Mutating a nanobody against a Bacillota SCP domain protein

The target was an SCP domain-containing protein from Bacillota: MNRRKMAGLAAALMLMTFALIHTHAALRRVPEGMKTEQGEWTTKSKKDKEKDEESWQQEMLDSVNAARKKAGVAPLELDKKVGKAAQLRANECKQSYDHTRPNGKKSKTALDDAGVSYSWWGENINEKQKTVQSTMQSWMESKGHKANILNEKYTKVGFGRAKDESGSYYWVQMFAKTK

The starting nanobody, numbered sequentially along its chain: QVQLQESGGGLVQAGGSLRLSCAASERTDDIYAMGWFRQGPGKEREFAAAIILDGGITYYADSVKGRFTISRDNDKNTVYLQMNSLKPDDTAVYYCAAKEGGFGDWEDSEELYDYWGQGTQVTVSS

Here is the predicted structure of the unmutated complex.
């Protein structure tokens, strides 16, 4: 309980600090969401939506691998099956924000469900953050989450993101050493 | 399966020290973290300390921070709990535990630990 709230509190503080540091740049950005009244963006093609999803996932991968490079450890590769597990976990976090799945099993069984063969795994979860940048910052300021991101045994990573009806985001990193 | 064997418990006077050891039966290649939980008389089992085996990052319950030190020797598949400035309230059965996955700030969550020792008694007399 307190650990999740403490992580959320740290994330909120970092969001405010981050906004102050980059207020000028953030105020000048126009979100692409404003395009919906023109019809073109309410009807984005399947290919355009897939590219938007790959964009944030690539942004997160770049951030993870920048941190790993700074720490002197090998980069991770995105893996489609690990990504399926991470997305399943992100959807489940809307029901229960916990490493225990709604079915009572540990989060690693999502890798099993996705058909991943692995010998080593980890999971980072986060809630309420609105950007890749703020989510990564929150994780890197937590020693346990940072330790997952920097663990040299992992070879593959996958990311998930889900938004509930209240507009709150849930973020998942699944890490694996695949066989 | 990994089996955990605690040792080093005993009777000690308040203000004294003990060092607990927990040896894993096999290499800890599949173990992400190891830790210590304790159960005092009439109490529920509670977290005391944990260590992530790669990199040696440590976690402590507030009640033991500054007095207990967890450490590891990966070559011997062993973790240690150095307990200093012991108080009567530290009287408990101390359980070694190990888990396979990394879970960020959930490293002190009892339900995420996969393997448990049988426990070793620590008694602190006043």
């Amino acid at each position: 309980m307190n650990r999740r709230k403490m992580a959320g509190l740290a994330a909120a503080l970092m969001l405010m600090t981050f906004a102050l540091i980059h207020t000028h740049a953030a105020l000048r950005r126009v979100p692409e969401g404003m395009k919906t009244e023109q019809g073109e963006w309410t009807t984005k093609s399947k290919k355009d939506k897939e590219k938007d999803e790959e964009s944030w996932q690539q942004e997160m991968l770049d951030s993870v691998n920048a941190a790993r490079k700074k720490a002197g450890v090998a980069p991770l590769e995105l893996d489609k099956k690990v990504g399926k597990a991470a997305q399943l976990r992100a959807n489940e976090c809307k029901q229960s924000y916990d490493h225990t799945r709604p079915n009572g099993k540990k989060s690693k069984t999502a890798l099993d469900d996705a058909g991943v063969s692995y010998s080593w795994w980890g999971e980072n979860i986060n809630e309420k953050q609105k950007t890749v940048q703020s989510t990564m910052q929150s994780w890197m300021e937590s020693k346990g989450h940072k330790a997952n991101i920097l663990n040299e045994k992992y070879t593959k990573v996958g990311f998930g993101r889900a938004k509930d009806e209240s507009g709150s985001y849930y973020w998942v990193q699944m890490f694996a050493k695949t066989k | 399966q990994v089996q955990l064997q605690e040792s080093g418990g005993g009777l000690v006077q308040a203000g004294g020290s003990l060092r607990l050891s927990c040896a894993a039966s096999e290499r800890t290649d599949d173990i992400y973290a190891m830790g210590w939980f304790r159960q005092g008389p009439g109490k529920e089992r509670e977290f005391a300390a944990a260590i992530i085996l790669d990199g040696g990052i440590t976690y402590y319950a507030d009640s033991v921070k500054g007095r207990f030190t967890i450490s590891r020797d990966n070559d011997k598949n062993t973790v240690y709990l150095q307990m200093n400035s012991l108080k009567p309230d530290d009287t408990a059965v101390y359980y070694c535990a190990a888990k396979e996955g990394g879970f960020g700030d959930w490293e002190d969550s009892e339900e995420l630990y996969d393997y448990w020792g049988q426990g070793t008694q620590v008694t602190v007399s006043s």

All structures and outcomes here were predicted by computation, and none was measured.

The first trial changed the nanobody's threonine 58 to isoleucine, aspartate 108 to glutamate and leucine 112 to histidine. Predicted affinity declined from the starting design, which remained the template. In CDR2, Ile58 kept the backbone hydrogen bond to target Lys143. In CDR3, His112 lay against target His99 as leucine had, and position 108 had no lasting contact either way. These contacts did not explain the decline.

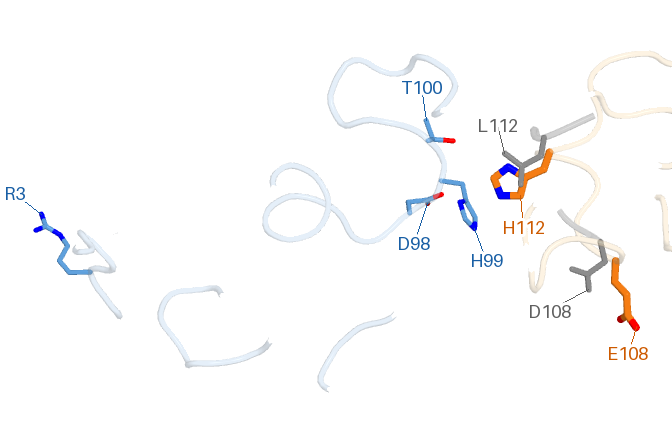
Leucine 112 to histidine and aspartate 108 to glutamate, with old side chains gray, new ones orange, and target Asp98, His99 and Thr100 blue. Each close-up shows one of several predicted models, with close polar atoms joined by dashes; some don't hold up in repeat predictions, and the text doesn't count them.

Trial 2 changed tyrosine 59 to arginine, serine 109 to arginine and aspartate 114 to glycine. The variant was modelled as a weaker binder. Tyr59 had rested against target Lys143 and hydrogen-bonded to the Gly144 backbone; arginine did neither, perhaps repelled by the lysine. Gly114 lost the salt bridge to target Lys106. Target Asp98 gained a salt bridge from Arg109 and packing from nanobody Trp106, apparently too little to compensate.

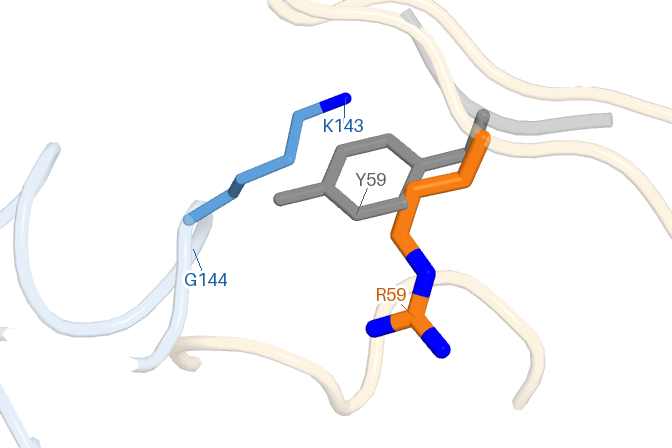
Tyrosine 59 to arginine, with target Lys143 and Gly144.

Trial 3 changed phenylalanine 103 to tyrosine, glycine 104 to tyrosine and aspartate 105 to histidine. The predicted effect was strongly unfavorable, and the nanobody could not be placed reliably. In the template, Phe103 met target His99 through packing and a backbone hydrogen bond, while Asp105 hydrogen-bonded to Ser142 and lay against His145. Gly104 skimmed target Glu123, Gly144 and their neighbors, where a ring may not fit.

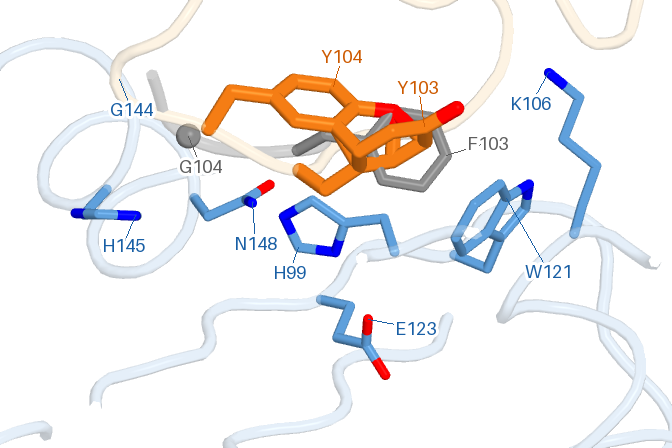
Phenylalanine 103 and glycine 104 to tyrosine, with target His99, Trp121, Glu123 and His145.

Trial 4 changed threonine 58 to valine, phenylalanine 103 to asparagine and tyrosine 113 to leucine. This left a far weaker predicted binder with no dependable pose. Thr58 had bonded through its backbone, and Tyr113 only grazed target Lys106. I suspect the loss of hydrophobic packing against target His99 with the small, polar Asn103, though that mutation was not isolated.

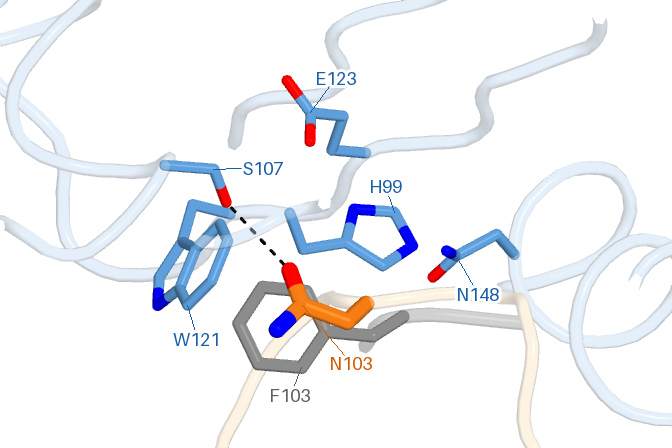
Phenylalanine 103 to asparagine, with target His99, Trp121 and Glu123.

Trial 5 changed tyrosine 32 to threonine, glycine 104 to arginine and serine 109 to tyrosine. Predicted affinity fell sharply, and the binding mode became uncertain. Tyr32, in CDR1, had packed against target Trp120 and hydrogen-bonded to Asn148, a reach threonine probably lacked. Arginine, like tyrosine earlier, may have crowded position 104. Ser109 had no stable contact to lose.

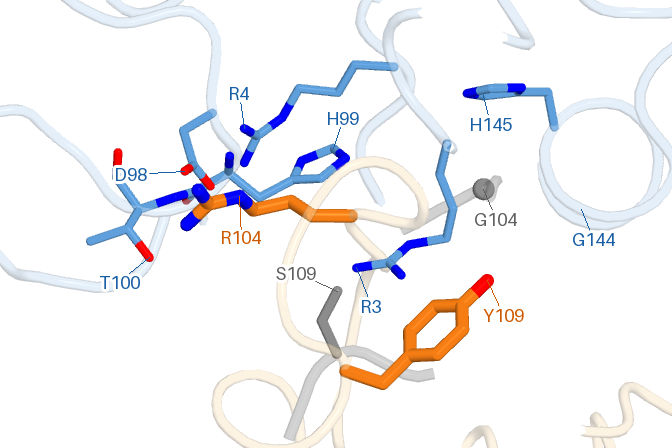
Glycine 104 to arginine and serine 109 to tyrosine, overlaid on the template's pose, with target Asp98, His99, Gly144 and His145.

Trial 6 changed glutamate 100 to phenylalanine, glycine 102 to asparagine and aspartate 108 to serine. The variant was predicted to be badly compromised, with no convincing complex. Position 108 had been free of the target, but phenylalanine could not replace Glu100's salt bridge to target Lys108. Gly102 had hydrogen-bonded to the strand backbone at target Trp121 and Glu123, and to Asn148. So close an approach plausibly left no room for a side chain.

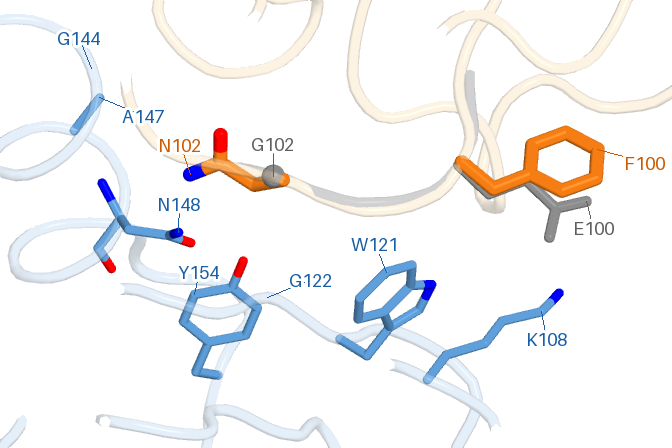
Glycine 102 to asparagine and glutamate 100 to phenylalanine, with target Lys108, Trp121 and Asn148.

Trial 7 changed tyrosine 32 to phenylalanine, glutamate 100 to tyrosine and leucine 112 to serine. The computed effect was very unfavorable, again without a trustworthy pose. Phe32 lacked the hydroxyl for bonding to target Asn148, Tyr100 lacked the charge for Lys108, and Ser112 offered little surface to His99. Any of these could have mattered.

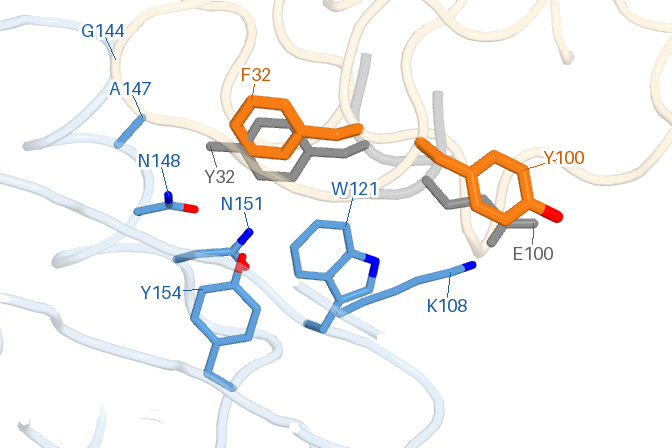
Tyrosine 32 to phenylalanine and glutamate 100 to tyrosine, with target Lys108, Trp121 and Asn148.

Trial 8 changed glycine 101 to tyrosine, glycine 104 to tryptophan and aspartate 114 to glutamine. Much weaker binding was predicted, and no reliable placement emerged. Gly101 had just brushed target Trp121, and large rings on both sides of nanobody Gly102 may have held the loop off the strand. Glutamine also removed the charge paired with target Lys106.

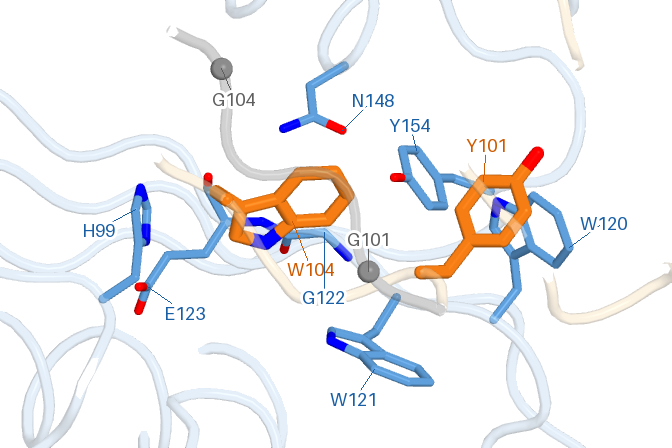
Glycine 104 to tryptophan and glycine 101 to tyrosine, overlaid on the template's pose, with target His99, Trp121 and Glu123.

Trial 9 changed aspartate 30 to serine, isoleucine 57 to valine and phenylalanine 103 to leucine. Predicted affinity improved, and this became the template. Leu103 kept both the backbone bond and the packing at target His99 and added packing against Trp121, suggesting that a branched hydrophobe suited the spot. Val57 still lay on target Lys143, and position 30's faint contact shifted from Ser119 to Trp120. Nanobody Glu111 also no longer sat near the like-charged target Asp98, so the credit could not be assigned.

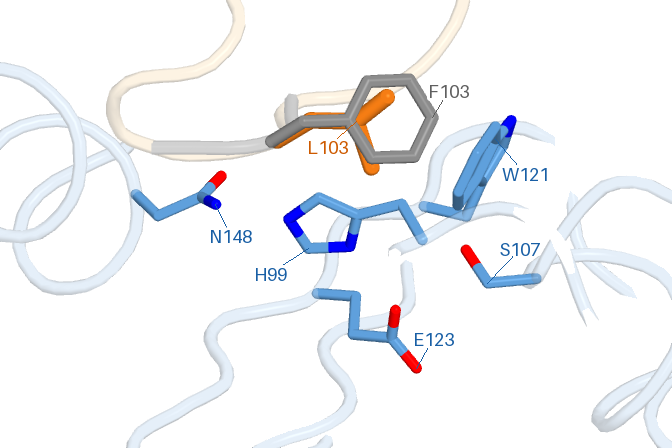
Phenylalanine 103 to leucine, with target His99, Trp121 and Glu123.

Trial 10 changed aspartate 54 to isoleucine, tryptophan 106 to serine and leucine 112 to tyrosine. The variant was modelled as an improved binder and became the template. Ile54 traded a salt bridge to target Lys153 for packing against Trp120, Asn151 and Lys153. Exposed salt bridges are often worth little, so covering nonpolar surface may have paid better. Nanobody Gly104 also gained a backbone bond to target His145. Ser106 gave up packing against target His99 and Ile125, and Tyr112 held no contact where leucine had by then made only slight ones. The nanobody's Tyr32 stopped packing against target Trp120, and its Asp105 lost the bond to Ser142.

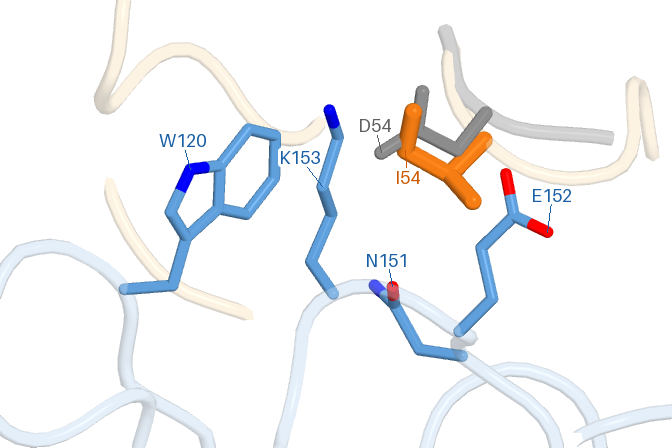
Aspartate 54 to isoleucine, with target Trp120, Asn151 and Lys153.

Trial 11 changed lysine 99 to glutamine, aspartate 108 to proline and serine 109 to arginine. The predicted effect was about neutral, and the template stood. Gln99 lost a glancing contact with target Trp121, Arg109 merely brushed Asp98, and Pro108 stayed clear. Nanobody Gly104 switched its bond from target His145 to His99, Tyr112 settled against His99, and Tyr32 lost its bond to Asn148. These shifts may have cancelled out.

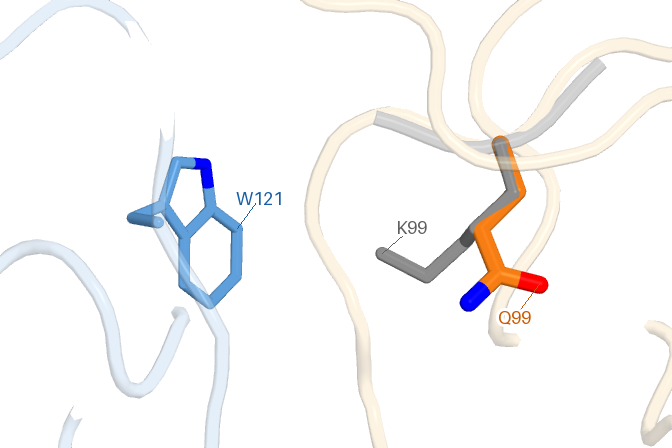
Lysine 99 to glutamine, with target Trp121.

Trial 12 changed tyrosine 32 to proline, glutamate 100 to serine and glycine 101 to leucine. This left the nanobody a much weaker predicted binder whose position was unresolved. Proline could not supply the bond to target Asn148, nor serine the salt bridge to Lys108, and leucine added bulk beside Trp121.

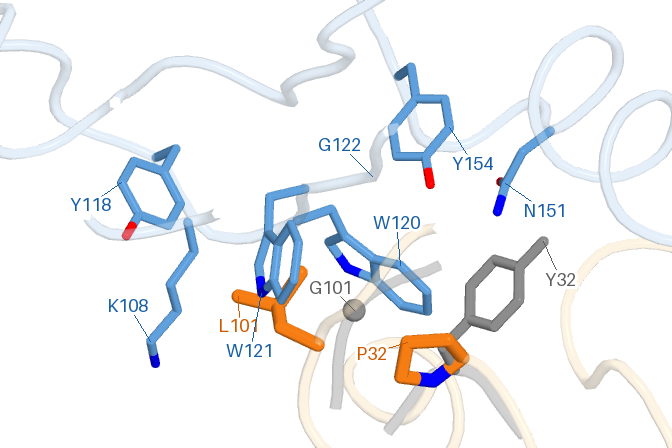
Tyrosine 32 to proline and glycine 101 to leucine, overlaid on the template's pose, with target Lys108, Trp120 and Trp121.

Trial 13 changed tyrosine 32 to isoleucine, isoleucine 52 to asparagine and isoleucine 54 to histidine. Predicted affinity dropped steeply, with no credible pose. Ile32 had no hydroxyl for target Asn148. The other mutations put polar groups where isoleucines had grazed target Gly144 and Ala147 or covered Trp120, Asn151 and Lys153, possibly weakening CDR2's hydrophobic contact.

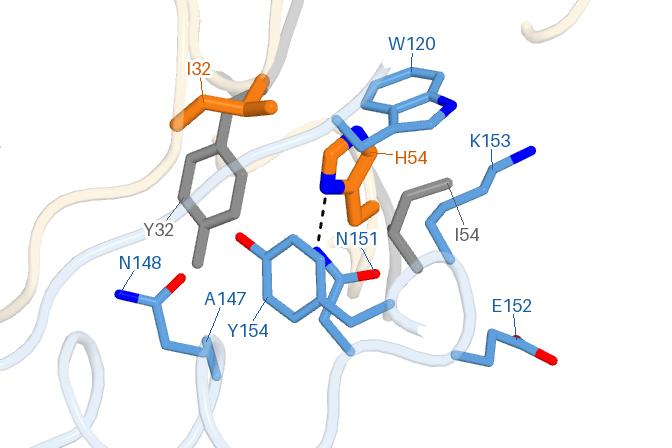
Isoleucine 54 to histidine and tyrosine 32 to isoleucine, with target Trp120, Asn148 and Lys153.

Trial 14 changed glycine 55 to alanine, glutamate 107 to alanine and aspartate 108 to proline. The variant was predicted to bind better and became the template. Ala55 newly brushed target Ala147, Ala107 lost a slight contact with Gly144, and Pro108 remained off the target, so the benefit was probably indirect. Nanobody Asp105 now packed against target Gly144 and bonded to its backbone, and Tyr112 hydrogen-bonded to Asp98, while Ile54 left Asn151 and Gly104 lost its bond to His145. Proline may have stiffened the loop, but it had brought no net gain with its partners in trial 11.

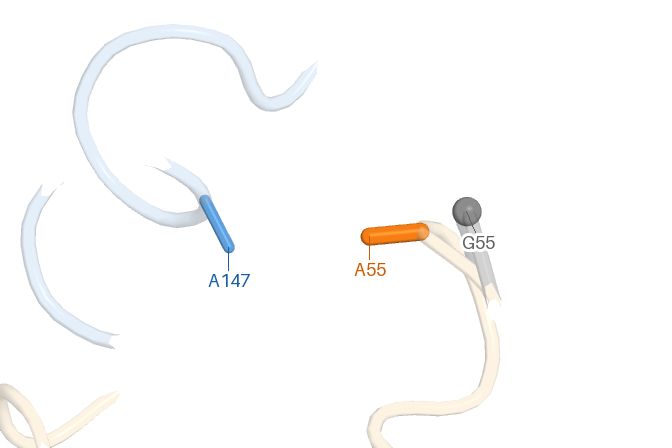
Glycine 55 to alanine, with the old nanobody overlaid on the new pose beside target Ala147.

Trial 15 changed serine 30 to glycine, glycine 101 to aspartate and tyrosine 112 to phenylalanine. The computed effect was heavily unfavorable, and the pose became unreliable. Ser30 had only grazed target Ser119, but Phe112 lacked the hydroxyl for bonding to Asp98, and Asp101 put a charged side chain beside Trp121.

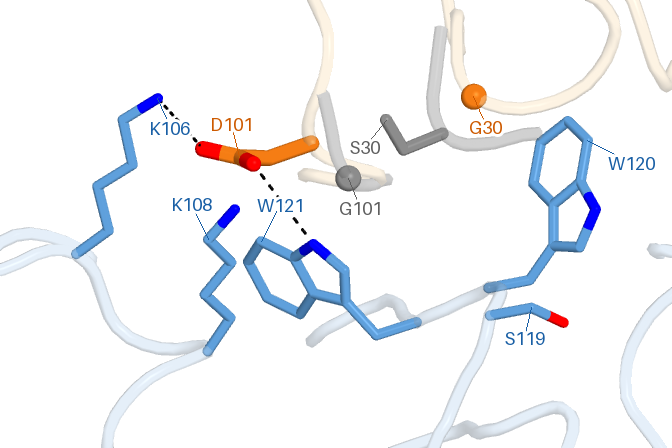
Glycine 101 to aspartate and serine 30 to glycine, with target Ser119, Trp120 and Trp121.

The best design carried the mutations of trials 9, 10 and 14, and was predicted to bind far better than the start, with a confidently modelled interface: QVQLQESGGGLVQAGGSLRLSCAASERTDSIYAMGWFRQGPGKEREFAAAIILIAGVTYYADSVKGRFTISRDNDKNTVYLQMNSLKPDDTAVYYCAAKEGGLGDSAPSEEYYDYWGQGTQVTVSS

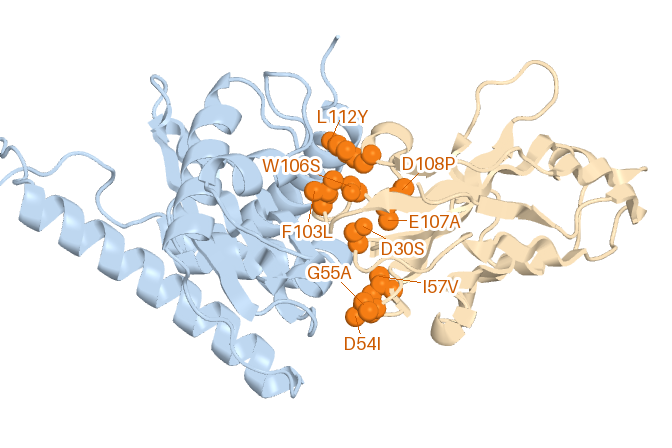
The final complex, with the target pale blue, the nanobody pale orange and side chains differing from the start as orange spheres.

For this target, the predictions favored a CDR3 lying close along the Trp121 to Glu123 strand, with glycines at nanobody positions 101, 102 and 104 and leucine at 103 against target His99 and Trp121. Around that core they favored acidic Glu100 and Asp114 facing target Lys108 and Lys106, Asp105 against Gly144, and Tyr112 reaching Asp98 and His99. In CDR2 they favored hydrophobic Ile54 on target Trp120 and Lys153, with Val57 and Tyr59 against Lys143. The changes to avoid were side chains on those glycines, loss of those acids, polar residues at 103, and replacement of Tyr32, which always accompanied a large predicted loss. Because mutations came in groups, each preference remains an inference.